# A Tryptophan Between Arginines: Recognition of a PadR-Type Protein

The most distinctive residue of this site is a tryptophan on a helix of the target, with arginines close by in the sequence. Further along lie a histidine, a phenylalanine and an isoleucine, so the surface mixes greasy, aromatic and positively charged patches. The target is a PadR N-terminal domain-containing transcription regulator from an Acidobacteriota bacterium, and the binder is a 68-residue helical miniprotein. Every structure here was modelled, and whether a substitution strengthened, weakened or preserved binding was likewise judged by computation, not by experiment.

Target sequence: MNDLILMAALLEGPKHGWALKKLAGFLGGQNAMHNNLVYPLLKKFVAAGWVRRREEPGERGQRRSVYCLTLPGNRELLRRLREFGAKEASSPIEFRIRVGLFGIVDADTRKHILDERARWLSTREDHFSFIQQGLKAMDSSKWGNEVVGFLLREVRAERKWIAALRKKESARPPSAAKVPQRNRGER

Starting binder sequence: MTEELKKRGKKVYDDINYLGFQVLDSGKFLDDFSKVYKLFVKVVKTKSEEDFKELEKEVDKLMEKVNS

Predicted complex (target, then binder):
Amino acid sequence: MNDLILMAALLEGPKHGWALKKLAGFLGGQNAMHNNLVYPLLKKFVAAGWVRRREEPGERGQRRSVYCLTLPGNRELLRRLREFGAKEASSPIEFRIRVGLFGIVDADTRKHILDERARWLSTREDHFSFIQQGLKAMDSSKWGNEVVGFLLREVRAERKWIAALRKKESARPPSAAKVPQRNRGER
Amino acid sequence: MTEELKKRGKKVYDDINYLGFQVLDSGKFLDDFSKVYKLFVKVVKTKSEEDFKELEKEVDKLMEKVNS
């Protein structure tokens, strides 16, 4: 997750370290990356060839580094966005980041991501409904029932959001510019 | 009798709760758990021994899958 957040932060263009810390904090929400993890990850990405570092003069005359996503880094980001299995489907932040980047993945990948999250949420709703029925049978569980009731409303709201996203996908017009697809004969 | 029936009910309830946590954590057998939940809802509605035995069977089946 931290790797994905940091690569996504570089998707819009080159950024220096403090901007990356700020964007990673914003994108991660409650799971925000600690500031002392950003530079070790950038070092790892530079070593992997996914990120390029260049030096620029800072505002106070100090040297500062600007980081860019490379072409191999962009391909790695797309690969990770497409990998959405059971573990990723259980994470709200893994899902939300991918929805925010739907513009750079194909329609089959968008459908897969929506379907996997919806499947996990359906089972979560069933389990919370089961818990709620057990708690209603217990007079002493009023506050537990309040918590589960909220969790059920939260799950139902996200399922409704996914249904709306599916409707937007099926209503999309065919793009005349479709596609960063390669011309035939060049592959 | 009544104590035996209470034991069966408690075991099934505890097993379904355990299975819910396990399938959500692993992401495996999600549809199997939904089937179990639907049977549970049916048992609550019908209060039928036949439906309860079917629920027990499906709960045990999923328990075997989860623990294998």

In the starting model, two binder helices covered the site. From helix 1, Leu24 lay against the target's Trp120, Thr123, Arg124 and His127, Asn17 hydrogen-bonded to His127, and Tyr13 and Ile16 rested on Phe130. From helix 2, Leu30, Phe33, Tyr37 and Phe40 ran along the target from Thr123 to Phe130. Each step below altered the working design, meaning the best version so far.

## Histidine in place of Tyr37

Tyr37, on binder helix 2, lay against the target's Asp126, Ser129 and Phe130. Incorporating histidine here was predicted to reduce affinity, and the working design kept its tyrosine. His37 gained a side-chain hydrogen bond to the backbone of Asp126 but no longer reached Ser129 or Phe130. The lost aromatic contact with Phe130 probably outweighed the new polar one.

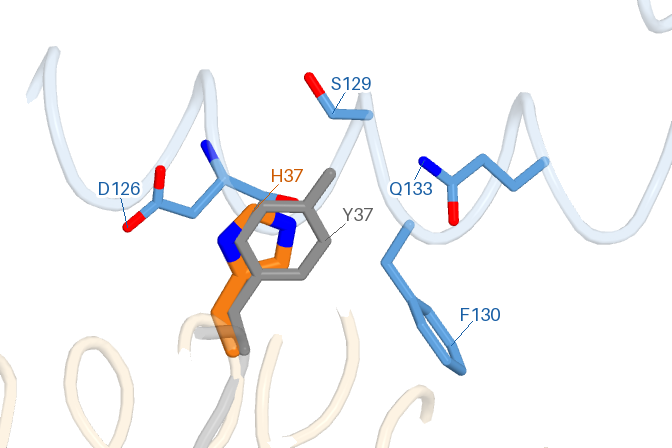
Histidine in place of Tyr37, with the old side chain in gray, the new one in orange and the target's Asp126, Ser129, Phe130 and Gln133 in blue. Throughout, dashed lines are the polar contacts of just the one model drawn; some don't hold up in repeat predictions, and the text doesn't count them.

## Glutamate in place of Asp31

Asp31, near the start of helix 2, made only marginal contact with the target's Arg119. Consider glutamate at this position, which was predicted to improve binding; it was carried forward. In the model Glu31 formed a salt bridge with Arg119. Both residues are acidic, so the longer reach of glutamate is the likely difference.

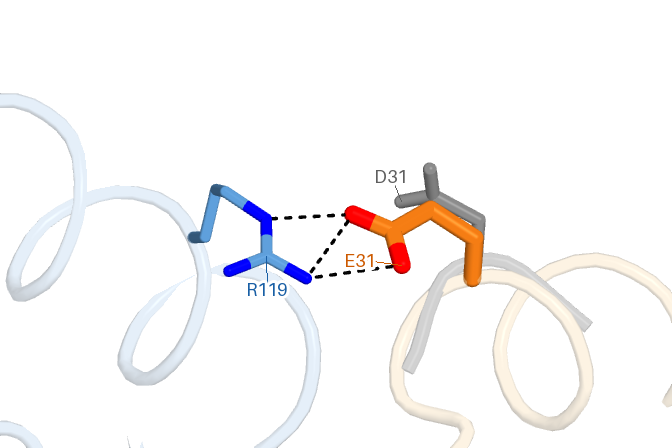
Glutamate in place of Asp31, shown with the target's Arg119.

## Histidine in place of Leu30

Leu30 packed against the target's Arg119, Trp120 and Thr123, and its backbone hydrogen-bonded to Thr123. In summary, for histidine in place of Leu30, the predicted direction of binding was upward, and the substitution joined the working design. His30 stayed against Arg119 and Trp120 and hydrogen-bonded to Thr123 through its side chain, while binder Ser34 lost its hydrogen bond to Asp126. A side chain both flat and polar seems to suit this mixed patch better than a purely greasy one.

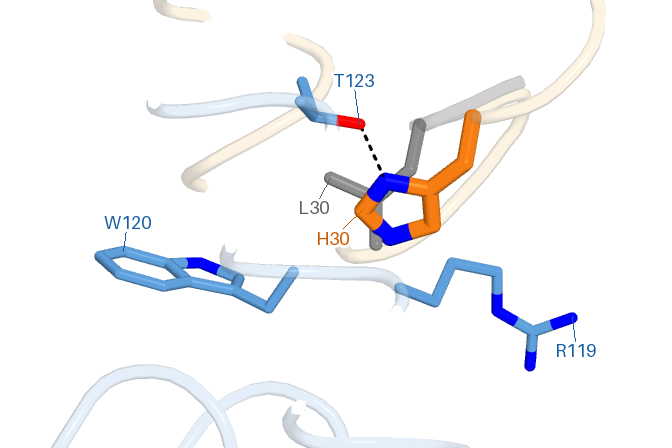
Histidine in place of Leu30, beside the target's Arg119, Trp120 and Thr123.

## Tyrosine in place of Asn17

Asn17, in the middle of helix 1, hydrogen-bonded to the target's His127 through both backbone and side chain, and touched Phe130. The verdict on the tyrosine variant was a predicted equivalent binder, so asparagine stayed. Tyr17 kept the backbone hydrogen bond, gave up the side-chain one and the Phe130 contact, and settled against Ile131. New packing may roughly have repaid the lost polar contact.

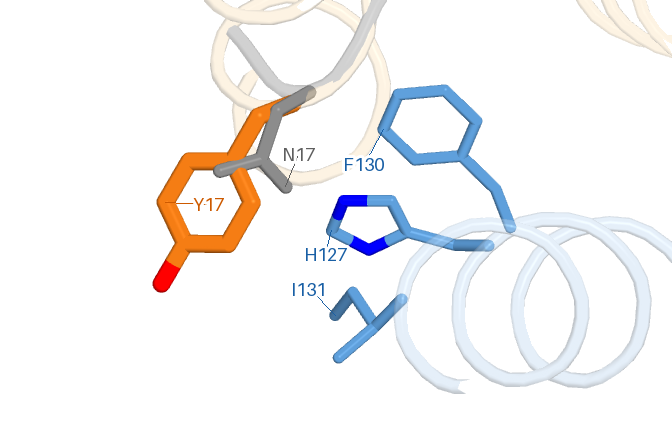
Tyrosine in place of Asn17, with the target's His127, Phe130 and Ile131.

## Asparagine in place of Gly20 and Phe33, tyrosine in place of Phe40

Gly20 came only marginally near the target's His127. Phe33 packed on Thr123, Asp126 and His127, and Phe40 on Phe130 and Gln133. Incorporating all three substitutions was predicted to reduce affinity severely, and none was kept. Asn20 gained contact with His127 and Tyr40 held on to Phe130, but Asn33 was left with a marginal touch on Thr123. Backbone hydrogen bonds from Asn17 and Leu24 also disappeared. Replacing a large aromatic with a small polar residue at position 33 is a plausible contributor, though the step cannot separate the three.

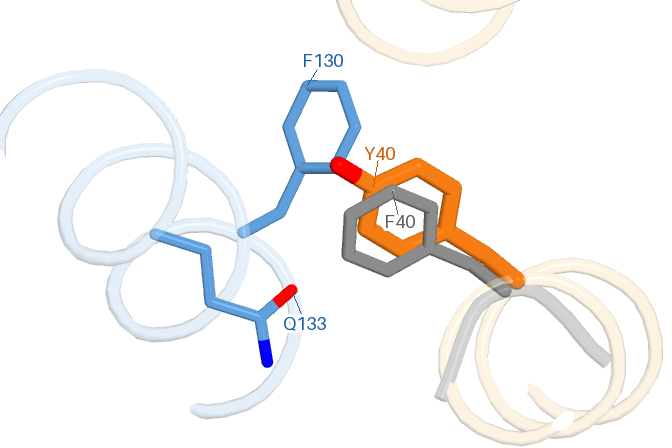
Tyrosine in place of Phe40, near the target's Phe130 and Gln133.

## Threonine in place of Ser26

Ser26, at the end of helix 1, made slight contact with the target's Ala86. Consider threonine here, which was predicted to leave binding alone; the working design was unchanged. Thr26 touched Ala86 just as lightly, which fits so small a change at the margin of the site.

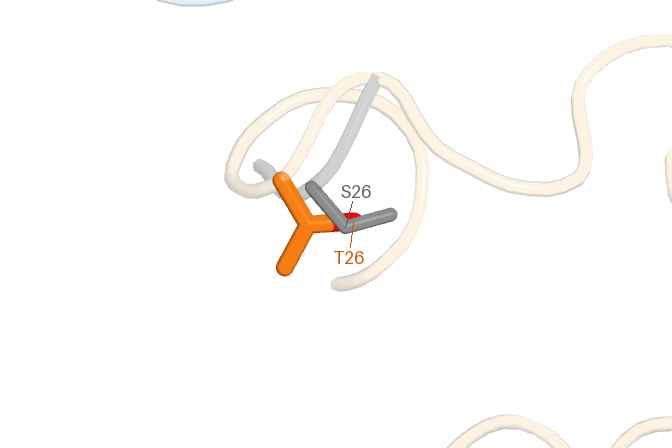
Threonine in place of Ser26, where no target residue lies close enough to be drawn.

## Glutamate in place of Phe21

Phe21, on helix 1, packed against the target's His127. In summary, for glutamate in place of Phe21, the predicted direction of binding was neither up nor down, and phenylalanine stayed. Glu21 only grazed His127, and Asn17 lost its contact with Phe130. The phenylalanine's packing apparently contributed little overall.

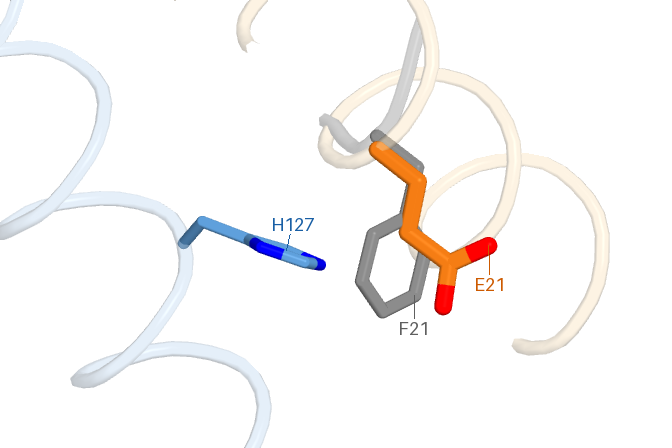
Glutamate in place of Phe21, with the target's His127.

## Leucine in place of Ile16, aspartate in place of Leu24, methionine in place of Phe40

Ile16 packed on the target's Phe130, and Phe40 on Phe130 and Gln133. Leu24 packed on Trp120, Thr123, Arg124 and His127, with a backbone hydrogen bond to Trp120. The verdict on the triple variant was a severely impaired binder, by prediction, and it was set aside. The model gave no trustworthy placement, so no new contacts can be described. A charged aspartate in place of a greasy leucine is a likely cause, but not an isolated one.

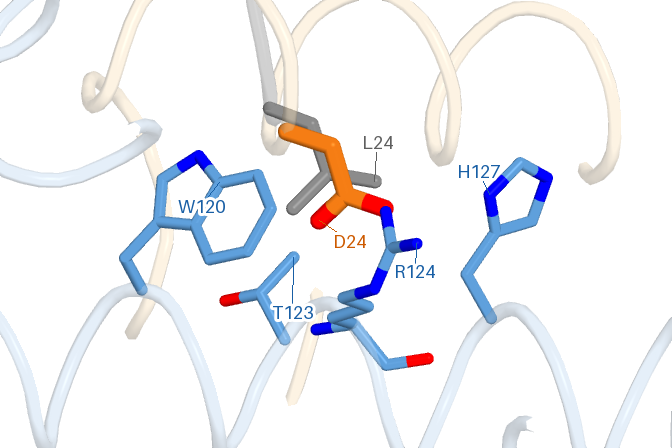
Aspartate in place of Leu24, laid onto the earlier design's pose beside the target's Trp120, Thr123, Arg124 and His127.

## Alanine in place of Leu24

This step tested the same leucine, with the same four target neighbours, on its own. Incorporating alanine was predicted to reduce affinity, and leucine stayed. Ala24 kept the backbone hydrogen bond to Trp120 but lost all the side-chain packing, and binder His30 also came away from Trp120. The loss of greasy bulk is the simplest explanation.

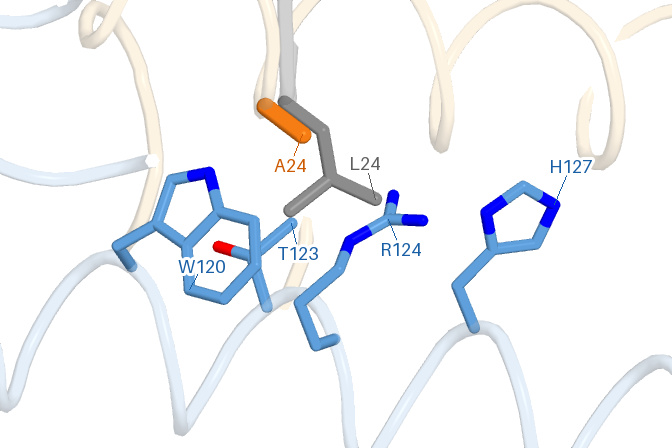
Alanine in place of Leu24, with the target's Trp120, Thr123, Arg124 and His127.

## Serine in place of Tyr13, glutamate in place of Phe21, threonine in place of Ser26

Tyr13, early in helix 1, packed on the target's Phe130 and Gly134; Phe21 packed on His127, and Ser26 touched Ala86 lightly. Consider the three together, which were predicted to improve binding; all were carried forward. Yet contacts shrank: Ser13 only brushed Phe130, Glu21 only grazed His127, Thr26 changed little, and Asn17 lost Phe130. The contacts therefore do not explain the gain. Since the changes at 21 and 26 had each looked neutral alone, suspicion falls on serine, but a joint effect remains possible.

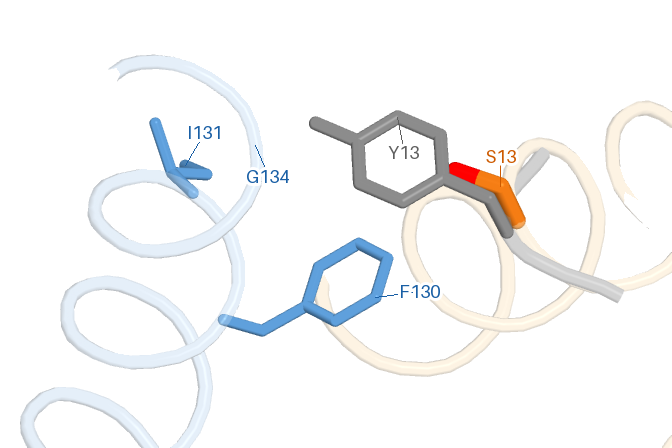
Serine in place of Tyr13, near the target's Phe130, Ile131 and Gly134.

## Alanine in place of Glu64

Glu64, on helix 3, had no steady contact with the target. In summary, for alanine in place of Glu64, the predicted direction of binding was level, and glutamate stayed. Ala64 made no steady contact either, as expected of a position away from the interface.

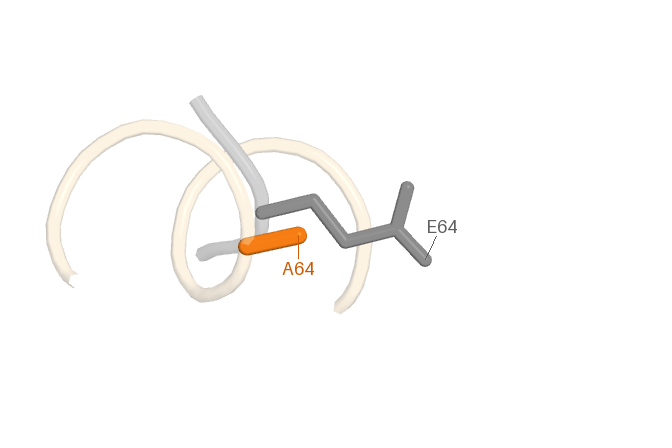
Alanine in place of Glu64, with no target residue close enough to be drawn.

## Lysine in place of Glu21, isoleucine in place of Leu24, alanine in place of Glu31

Glu21 grazed the target's His127, and Leu24 held its usual four neighbours and its backbone hydrogen bond to Trp120. Glu31 no longer showed a steady contact in this version of the working design. The verdict on the triple variant was a severely impaired binder, by prediction, and none of it was kept. Lys21 still grazed His127 and Ile24 kept the packing but not the hydrogen bond, while Ala31 touched nothing steadily. Losing two acidic residues near a site containing arginines may have hurt, but the three effects cannot be separated.

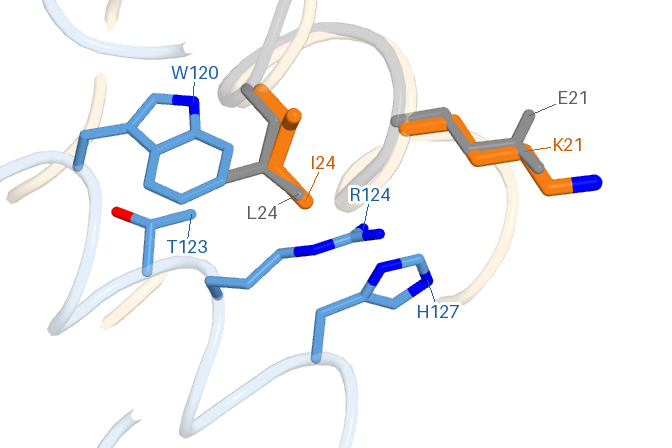
Isoleucine in place of Leu24 and lysine in place of Glu21, with the target's Trp120, Thr123, Arg124 and His127.

## Tyrosine in place of His30

His30 packed on the target's Arg119 and Trp120 and hydrogen-bonded to Thr123. Incorporating tyrosine was predicted to reduce affinity, so histidine stayed. Tyr30 packed on all three target residues but lacked the hydrogen bond, and binder Phe33 lost its contact with Asp126. As with the earlier leucine, packing without that side-chain hydrogen bond appeared to be the poorer arrangement.

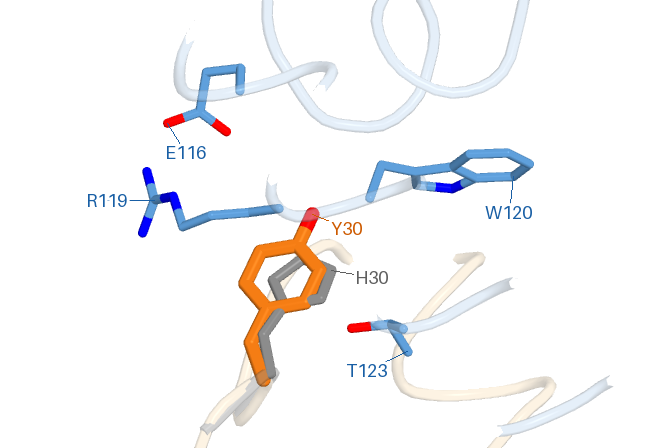
Tyrosine in place of His30, with the target's Glu116, Arg119, Trp120 and Thr123.

## Arginine in place of Lys57

Lys57, on helix 3, had no steady contact with the target. Consider arginine here, which was predicted to leave binding alone; lysine stayed. Arg57 found no steady contact, and the positive charge was conserved.

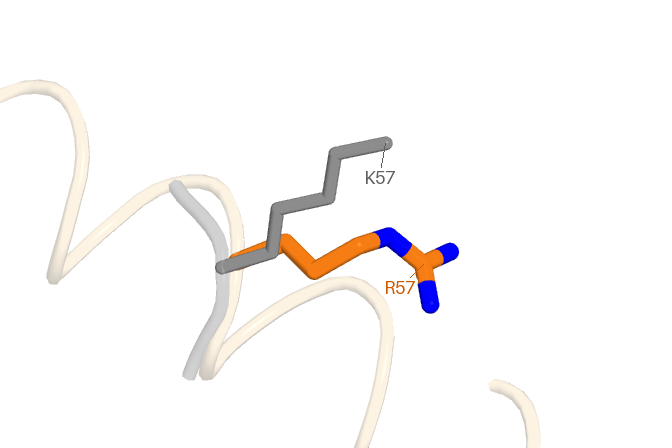
Arginine in place of Lys57, with no target residue close enough to be drawn.

## Valine in place of Ile16, aspartate in place of Glu21, leucine in place of Phe40

Ile16 packed on the target's Phe130, Glu21 grazed His127, and Phe40 packed on Phe130 and Gln133. In summary, for these three substitutions together, the predicted direction of binding was steeply downward, and all were dropped. No reliable pose emerged from which to read new contacts. Reduced bulk facing Phe130 may be to blame, though no single change can be singled out.

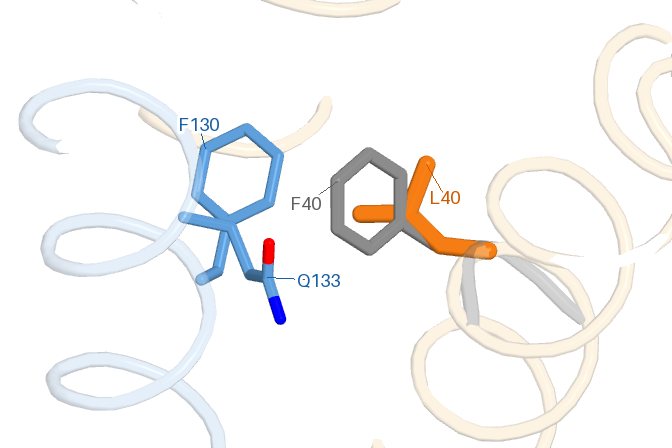
Leucine in place of Phe40, laid onto the earlier design's pose near the target's Phe130 and Gln133.

## Tyrosine in place of Ser13, histidine in place of Gly20, serine in place of Phe33

Ser13 brushed the target's Phe130, Gly20 came only marginally near His127, and Phe33 packed on Thr123, Asp126 and His127. The verdict on the triple variant was a severely impaired binder, by prediction, and the working design stood. The binder shifted in the model. Tyr13 reached Phe130, Gly134 and Met138, and His20 packed on His127, but Ser33 had no steady contact and Asn17 lost its hydrogen bonds to His127. The loss of aromatic bulk at position 33 is again a reasonable suspect, not a proven one.

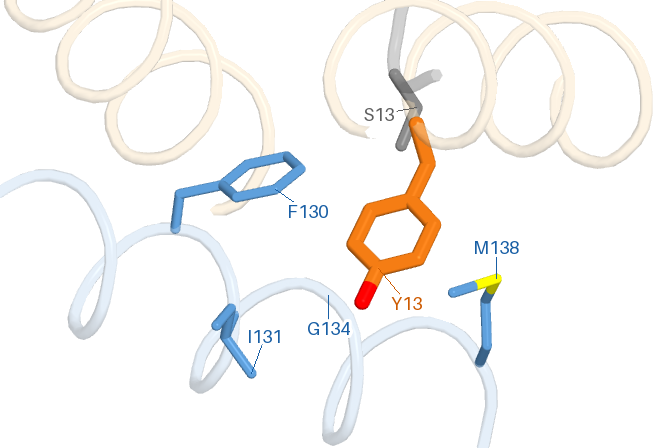
Tyrosine in place of Ser13, with the target's Phe130, Ile131, Gly134 and Met138.

## The final design

The best design overall was the one formed when serine 13, glutamate 21 and threonine 26 joined histidine 30 and glutamate 31. It was predicted to bind far better than the starting design, with a confidently modelled interface.

Final binder sequence: MTEELKKRGKKVSDDINYLGEQVLDTGKFHEDFSKVYKLFVKVVKTKSEEDFKELEKEVDKLMEKVNS

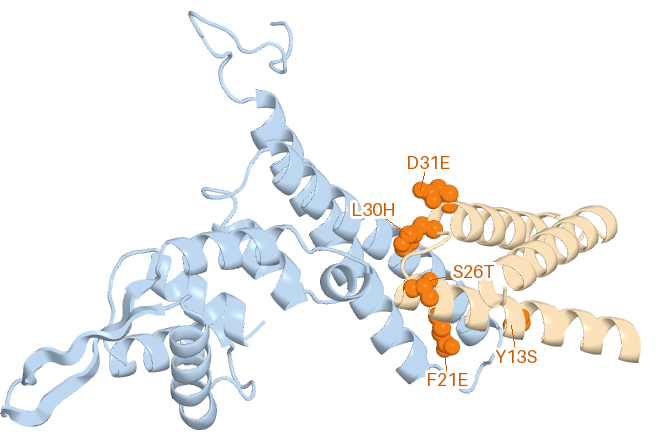
The whole final complex, with the target in pale blue, the binder in pale orange and the side chains that differ from the start as orange spheres.

## What this target wants from a binder

The predictions favor a greasy residue at binder position 24, against the target's Trp120, Thr123, Arg124 and His127. Leucine outperformed alanine there; aspartate and isoleucine appeared only in failed combinations. At position 30, beside Arg119, Trp120 and Thr123, they favor histidine over both leucine and tyrosine, consistent with a side chain that packs and also hydrogen-bonds. At position 37, tyrosine was preferred to histidine, in keeping with aromatic contact to Phe130.

Phe33, Phe40 and Ile16 are best left as large hydrophobic residues, a cautious lesson because each was altered only alongside other changes. Glutamate was favored over aspartate at position 31, although its salt bridge with Arg119 did not persist in later models. Position 17 accepted asparagine or tyrosine about equally, and position 21 accepted phenylalanine or glutamate when tested alone. Serine at position 13 came with a gain, but its own share is unproven.

What the predictions advise against is trimming the greasy contact at position 24, giving up the polar contact at position 30, or changing several core positions at once. Single changes at positions 57 and 64, away from the interface, made little predicted difference.